Designing a minibinder for a Streptomyces AfsR/SARP family transcriptional regulator

The binder covers a largely helical surface of this regulator, where leucines and alanines lie among arginines and polar side chains. All structures and outcomes here are computed predictions, with no experiments behind them.

Target sequence: MRLHALEAIGRHHRHHGRLCMALTYAMTAAEAEPLRESAHRDITAVHLAEGNATEALRHFASYRHRPRRELGLAPSTEYRRLLAPYLSHPSDTR

Starting binder, 90 residues: PIDRVKELLLQLLKEDGQDTPEIVNAVKDAKDAGELVGVILSIMSYLKKNVPGKDILTEPLAFFVEFLVETSGLPNPKEIMKRVKEIMAQ

Computed backbone of the complex, before any changes:
Amino acid sequence: MRLHALEAIGRHHRHHGRLCMALTYAMTAAEAEPLRESAHRDITAVHLAEGNATEALRHFASYRHRPRRELGLAPSTEYRRLLAPYLSHPSDTR
Amino acid sequence: PIDRVKELLLQLLKEDGQDTPEIVNAVKDAKDAGELVGVILSIMSYLKKNVPGKDILTEPLAFFVEFLVETSGLPNPKEIMKRVKEIMAQ
Repeated sequence: MRLHALEAIGRHHRHHGRLCMALTYAMTAAEAEPLRESAHRDITAVHLAEGNATEALRHFASYRHRPRRELGLAPSTEYRRLLAPYLSHPSDTR
Repeated sequence: PIDRVKELLLQLLKEDGQDTPEIVNAVKDAKDAGELVGVILSIMSYLKKNVPGKDILTEPLAFFVEFLVETSGLPNPKEIMKRVKEIMAQ
């Protein structure tokens, strides 16, 4: 199965509130290619949807870690923008 | 507007065992974004120097500083971000 398909299925589950399934698909993609940022953004998005903002921030921090950064794999602006709304607003109910 | 950042910061520190009374009080006592940035930079510097293996915690803390600088109109944003980069390079 191609990684794009895993990510599409995982995002579909997340948008329909099936967060366990969404996390499973996102983690499978990240395990297959640990440097694939889109998979890590999807894991972070699931954590945010669960209301686990600190887990989302830890996952971001793990991805941003210094050895990965020195390999030129710094998080994208898109990844940073995923987190920003949760720092300025109360978490919403969904 | 800084209360959510404080809440998340304290939760992260607690989860990693870095929530000493001194640190907790410094975070709680910050009255605005500028004071909170100063507190976060101090915590980051402390972690880099004194708590080996916890330097990864400085990554989400750096993100909080970046966020506060971007959203709060702080004086000297370039100087603040230079300090972030210096601490992260230690």

The binder's first helix lies over target Thr54 and Arg58, while its fourth meets target Leu57, Ala61, Arg64 and Leu87, among others. Each trial makes one or more swaps in the parent sequence, the best design up to that point, and is compared with it.

Trial 1. Problem: Is the prediction for R4K+F63L a gain, a loss or no change? Solution: A loss. Binder Arg4 hydrogen-bonds to the backbone of target Tyr86, and binder Phe63 nestles among target Leu57, Phe60, Arg80, Leu83 and Leu87. The variant has no reliable pose. Lysine offers fewer hydrogen-bonding options and leucine fills less space, so either could be responsible.

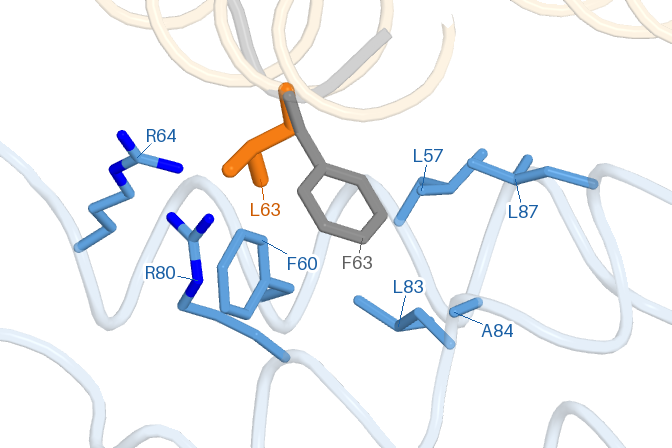
F63L overlaid on the parent pose near target Leu57, Phe60 and Leu87, with the old side chain gray, the new one orange and target residues blue. In every panel, a dashed line is a polar contact in that particular model; the discussion ignores those that don't recur across predictions.

Trial 2. Problem: Can E15S+F63Q be expected to benefit engagement of the target? Solution: No, it is predicted to be detrimental. Binder Glu15 hydrogen-bonds to target Thr54 and forms a salt bridge with target Arg58, which short, neutral serine cannot reproduce. Glutamine puts a polar amide where binder Phe63 meets mostly hydrophobic neighbours. Either may explain why no dependable pose emerges.

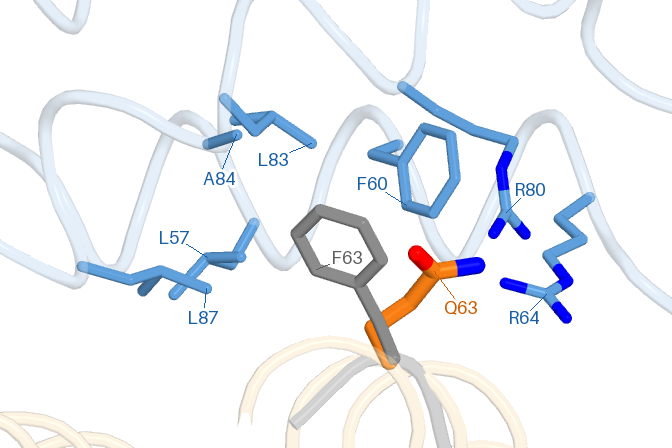
F63Q overlaid on the parent pose near target Leu57, Phe60 and Leu83.

Trial 3. Problem: Could Q11E give the binder a tighter predicted hold? Solution: No, a looser one. Binder Gln11 rests against target Thr54 and hydrogen-bonds to it, whereas the variant cannot be placed with confidence. Glutamate has nearly the same shape, so the added charge or the missing hydrogen-bond donor is the likely cause.

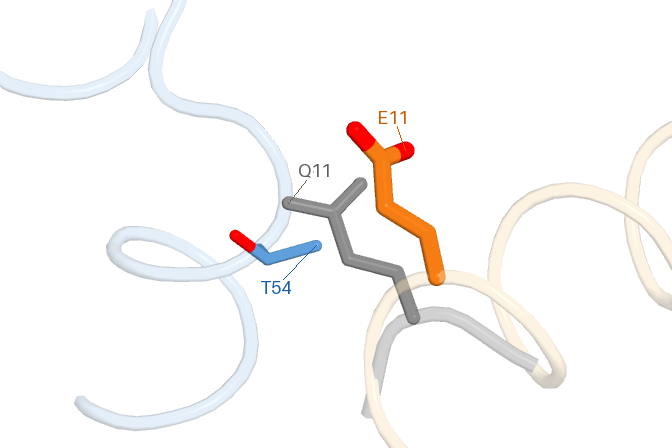
Q11E beside target Thr54.

Trial 4. Problem: Would L12N+D16F be expected to bind less well than the parent sequence? Solution: Yes, less well. Binder Leu12 lies against target Thr54 and Arg58, and binder Asp16 pairs with that arginine's charge. The variant's position is uncertain. These swaps remove both a hydrophobic side chain and a charge partner, and their effects cannot be separated.

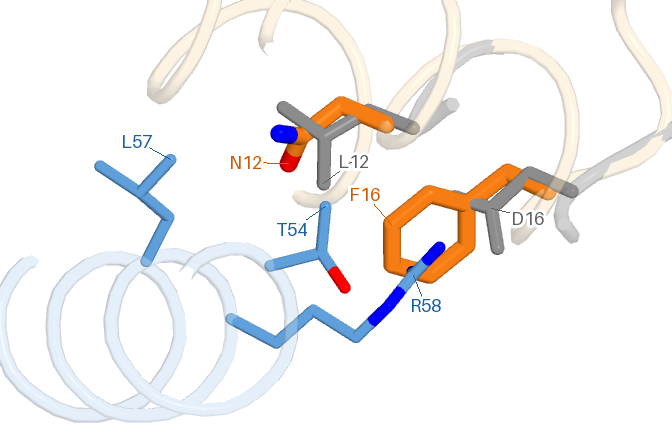
L12N+D16F overlaid on the parent pose near target Thr54, Leu57 and Arg58.

Trial 5. Problem: Would F67H+P75D be expected to raise or lower binding? Solution: Raise it, most likely. Binder Phe67 touches target Ala84, Leu87 and Ser88. Histidine keeps the Leu87 contact and hydrogen-bonds to Ser88, suggesting that a polar ring suits this spot. Binder Glu59 also gains a backbone hydrogen bond with target Arg64. Binder loop position 75 makes no lasting contact before or after, but may still contribute. Both swaps enter the parent sequence.

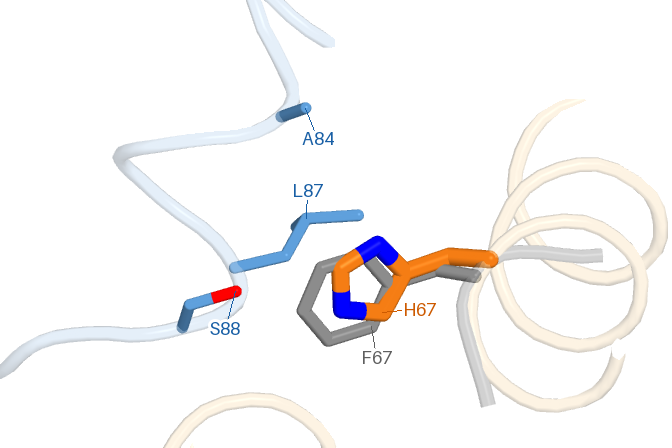
F67H beside target Ala84, Leu87 and Ser88.

Trial 6. Problem: Gain, loss or no change in predicted binding from K54L? Solution: Loss. Neither lysine nor leucine at this binder loop position keeps contact with the target, so direct contacts do not explain it. The backbone hydrogen bond between binder Glu59 and target Arg64 disappears, hinting at an indirect shift.

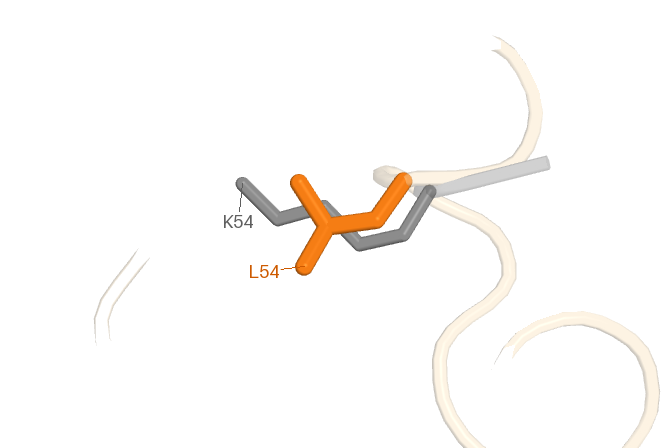
K54L, with no target residue close enough to draw.

Trial 7. Problem: Can K78E be regarded as beneficial for modelled engagement? Solution: No, it is essentially inconsequential. This position in the binder's fifth helix has no persistent target contact with either side chain, which probably explains why reversing its charge matters so little. The parent sequence keeps Lys78.

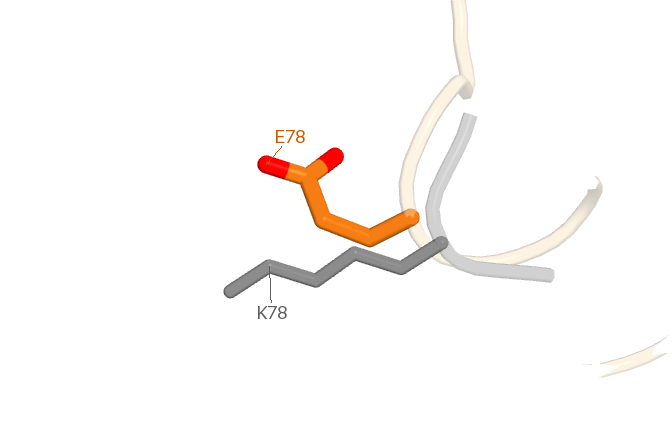
K78E, with no target residue near enough to show.

Trial 8. Problem: Could E59S tighten the predicted hold on the target? Solution: No, the hold is far looser. Binder Glu59 sits against target Ala61, forms salt bridges with target Arg64 and Arg69, and has the backbone hydrogen bond with Arg64. With serine, no convincing pose is found. It presumably lacks the reach and charge that this basic patch favors.

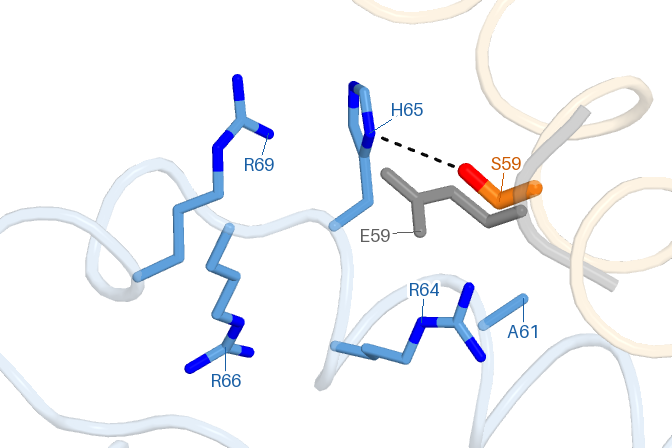
E59S near target Ala61, Arg64 and Arg69.

Trial 9. Problem: Is P1S+D55E predicted to bind less well than the parent sequence? Solution: No, it is predicted to bind better. Binder Pro1 has no stable contact, whereas serine touches and hydrogen-bonds to target Asp92. Binder position 55 makes no regular contact either way, though glutamate generally suits a helix better than aspartate. Either swap could help, and both are carried forward.

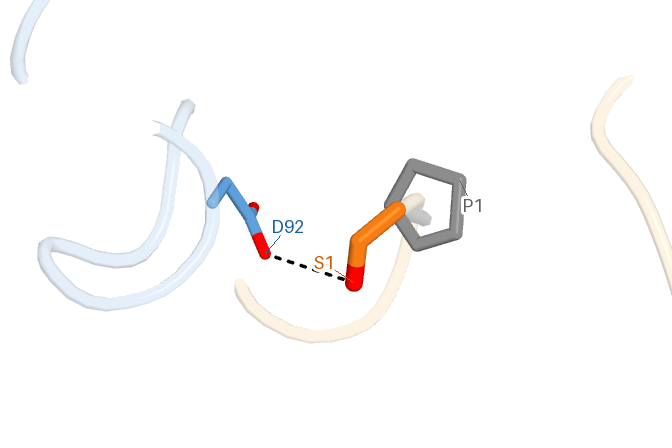
P1S beside target Asp92.

Trial 10. Problem: Would V5I+L12Q be expected to raise or lower binding? Solution: Lower it sharply. Binder Val5 only grazes target Leu87, while binder Leu12 lies against target Thr54 and Arg58. The variant yields no trustworthy pose. As in trial 4, a polar replacement for Leu12 is a suspect, but the bulkier isoleucine could also interfere.

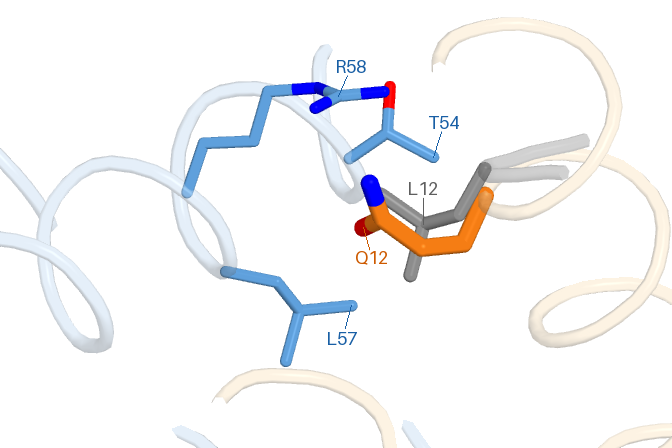
L12Q overlaid on the parent pose near target Thr54, Leu57 and Arg58.

Trial 11. Problem: Does S1P+Q11E bring a predicted gain, loss or no change? Solution: A large loss. The swaps replace binder Ser1, which hydrogen-bonds to target Asp92, and binder Gln11, which does so to target Thr54. The variant has no well-defined placement. Q11E is harmful alone in trial 3 and probably contributes here, while the share due to proline is unknown.

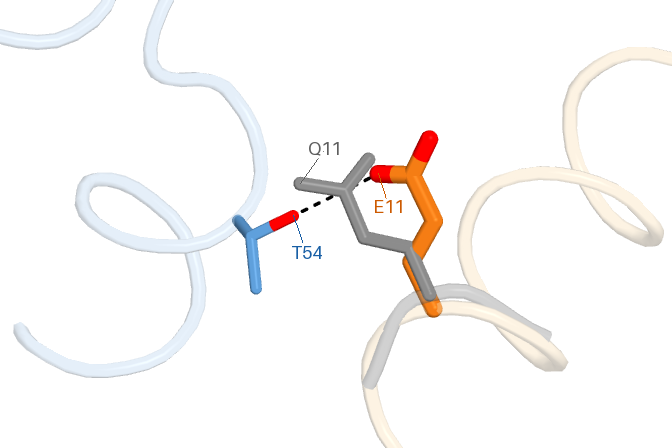
Q11E next to target Thr54.

Trial 12. Problem: Can F63D+E66Y be expected to benefit engagement? Solution: No, it is predicted to be highly detrimental. Aspartate puts a small, charged group in the mostly hydrophobic site of binder Phe63, and tyrosine cannot keep binder Glu66's salt bridge with target Arg64. No credible pose remains. Every variant replacing Phe63 has fared worse, though each carries a second swap.

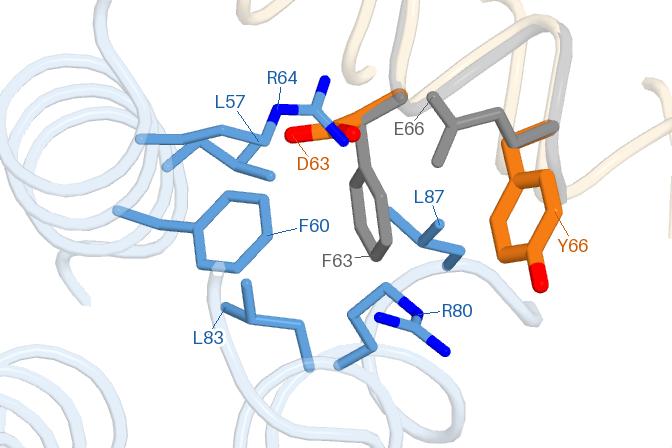
F63D+E66Y overlaid on the parent pose near target Leu57, Phe60, Arg64 and Arg80.

Trial 13. Problem: Could P60V give a tighter modelled hold? Solution: Yes, a tighter hold. Binder Pro60 touches target Ala61, whereas valine meets target Leu57. Binder Glu15 and Ile56 gain packing against target Arg58, and binder Glu55 against target His65. Meanwhile, binder Ser1 and Leu12 lose their hydrogen bonds to target Asp92 and Arg58 respectively, and binder Leu8 leaves target Leu57. Replacing proline may let the fourth helix settle better while supplying a compact hydrophobic contact. Val60 joins the parent sequence.

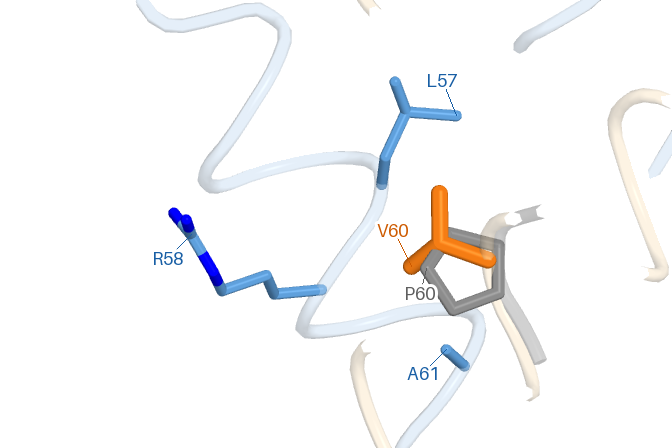
P60V near target Leu57, Arg58 and Ala61.

Trial 14. Problem: Would Q11F+E59K be expected to bind less well than the parent sequence? Solution: Yes, far less well. Binder Gln11 rests on target Thr54, and binder Glu59 now hydrogen-bonds to target His65 as well as pairing with target Arg64. The variant finds no secure pose. Lysine may be repelled by the arginine and phenylalanine may crowd the threonine, but this pair cannot distinguish the two.

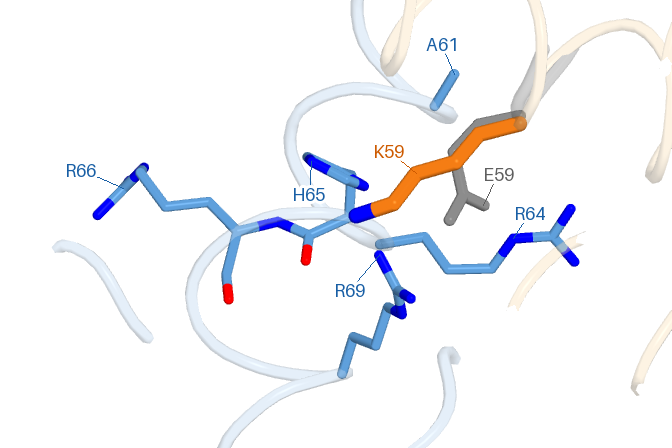
E59K overlaid on the parent pose near target Arg64, His65 and Arg69.

Trial 15. Problem: Would E15L+E55K be expected to raise or lower binding? Solution: Lower it, most likely. Leucine at binder position 15 touches target Thr54 but gives up glutamate's hydrogen bond to it and salt bridge with target Arg58. Lysine at binder position 55 keeps contact with target His65 but brings positive charge near target Arg69. Both plausibly worsen the charge match.

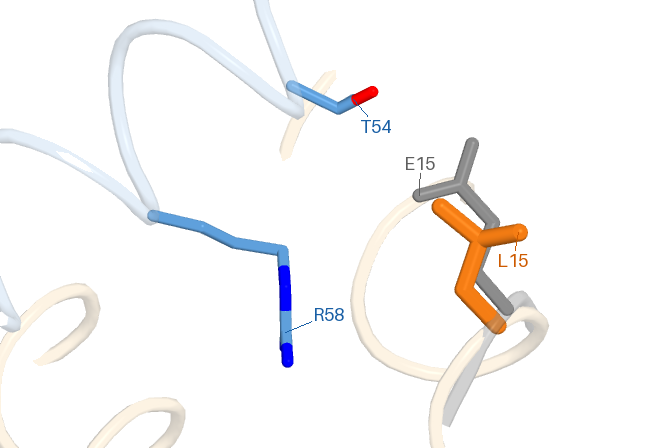
E15L beside target Thr54 and Arg58.

Trial 16. Problem: Gain, loss or no change in computed binding from F64Y? Solution: A large loss. Binder Tyr64 meets target Leu57 and Leu87 just as phenylalanine does, and binder Glu15 even gains packing against target Thr54. The contacts do not account for the drop. One possibility is that the added hydroxyl is costly to bury among leucines.

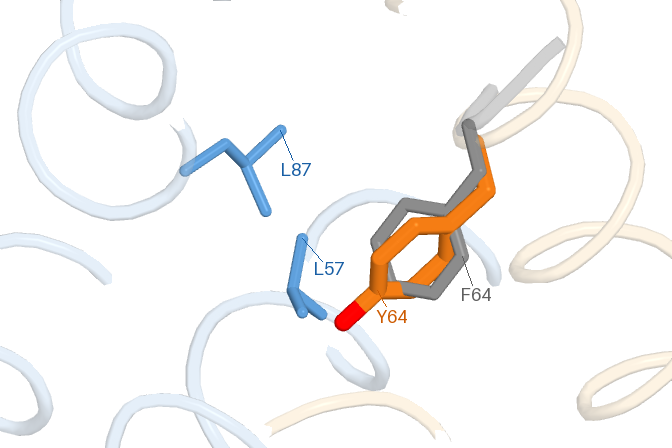
F64Y beside target Leu57 and Leu87.

Trial 17. Problem: Can E59K alone be regarded as beneficial for predicted engagement? Solution: No, it is strongly detrimental. Binder Glu59 engages target Ala61, Arg64 and His65, while the lysine variant has no reliable placement. This swap is thus enough to cause a drop like that in trial 14. Since neutral serine also fares badly, losing the acid probably matters, whatever repulsion lysine adds.

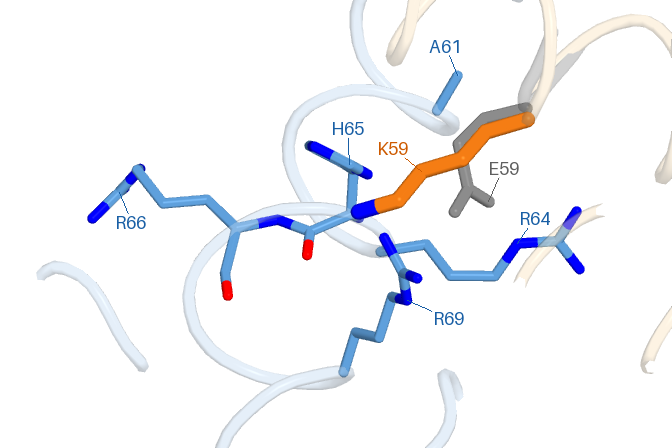
E59K overlaid on the parent pose near target Ala61, Arg64 and His65.

Trial 18. Problem: Could V60L+E66D tighten the predicted hold? Solution: No, it becomes much looser. Binder Leu60 extends beyond valine's contact with target Leu57 to reach target Arg58 and Ala61, and binder Asp66 keeps the salt bridge with target Arg64. Binder Leu8 regains target Leu57, but binder Glu15 and Ile56 lose their packing against Arg58, and binder Glu59 its backbone hydrogen bond with Arg64. The larger leucine may displace its neighbours, though the shorter acid could also contribute.

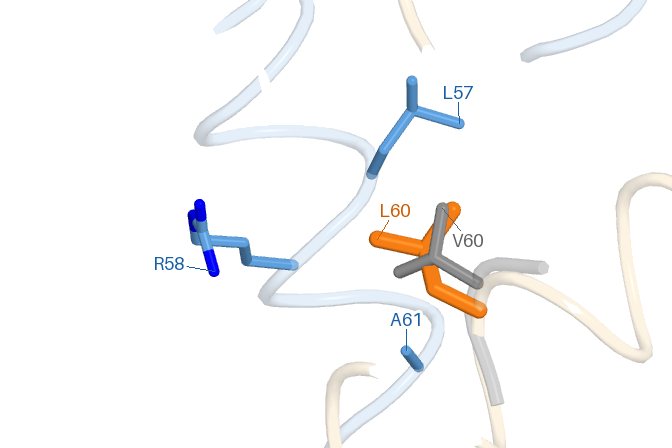
V60L near target Leu57, Arg58 and Ala61.

The best design is that of trial 13, carrying P1S+D55E+P60V+F67H+P75D. It is predicted to bind far better than the start, with a confidently modelled interface.

Final sequence: SIDRVKELLLQLLKEDGQDTPEIVNAVKDAKDAGELVGVILSIMSYLKKNVPGKEILTEVLAFFVEHLVETSGLDNPKEIMKRVKEIMAQ

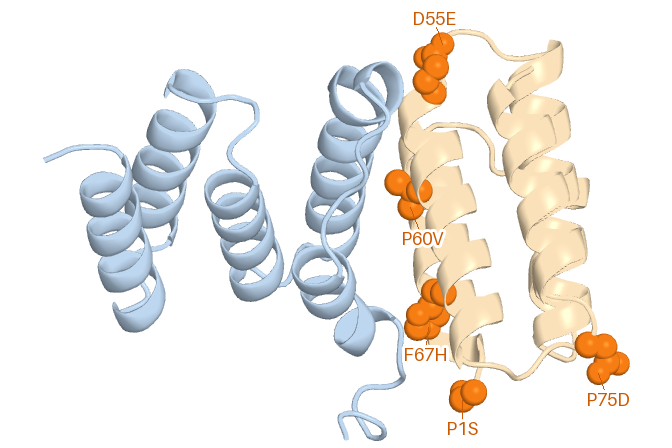
The whole final complex, with the target pale blue, the binder pale orange and side chains that differ from the start as orange spheres.

For this target, the predictions favor a hydrophobic centre bordered by acids. Binder Phe63 and Phe64 cover target Leu57 and Leu87, with compact Val60 against Leu57, and Leu8 and His67 against Leu87. Binder Glu59 has the clearest support among the acids and, with Glu66, pairs with target Arg64, while binder Glu55 and Ile56 rest on target His65. On the first helix, the favored arrangement has neutral Gln11 and hydrophobic Leu12 at target Thr54, acidic Glu15 and Asp16 at target Arg58, and Arg4 reaching the backbone of target Tyr86.

The single swaps argue against serine or lysine at binder position 59, tyrosine at 64, glutamate at 11 and leucine at 54. With less certainty, the paired swaps discourage replacing Phe63, making Leu12 polar, enlarging Val60 or removing the acids that face the target's arginines.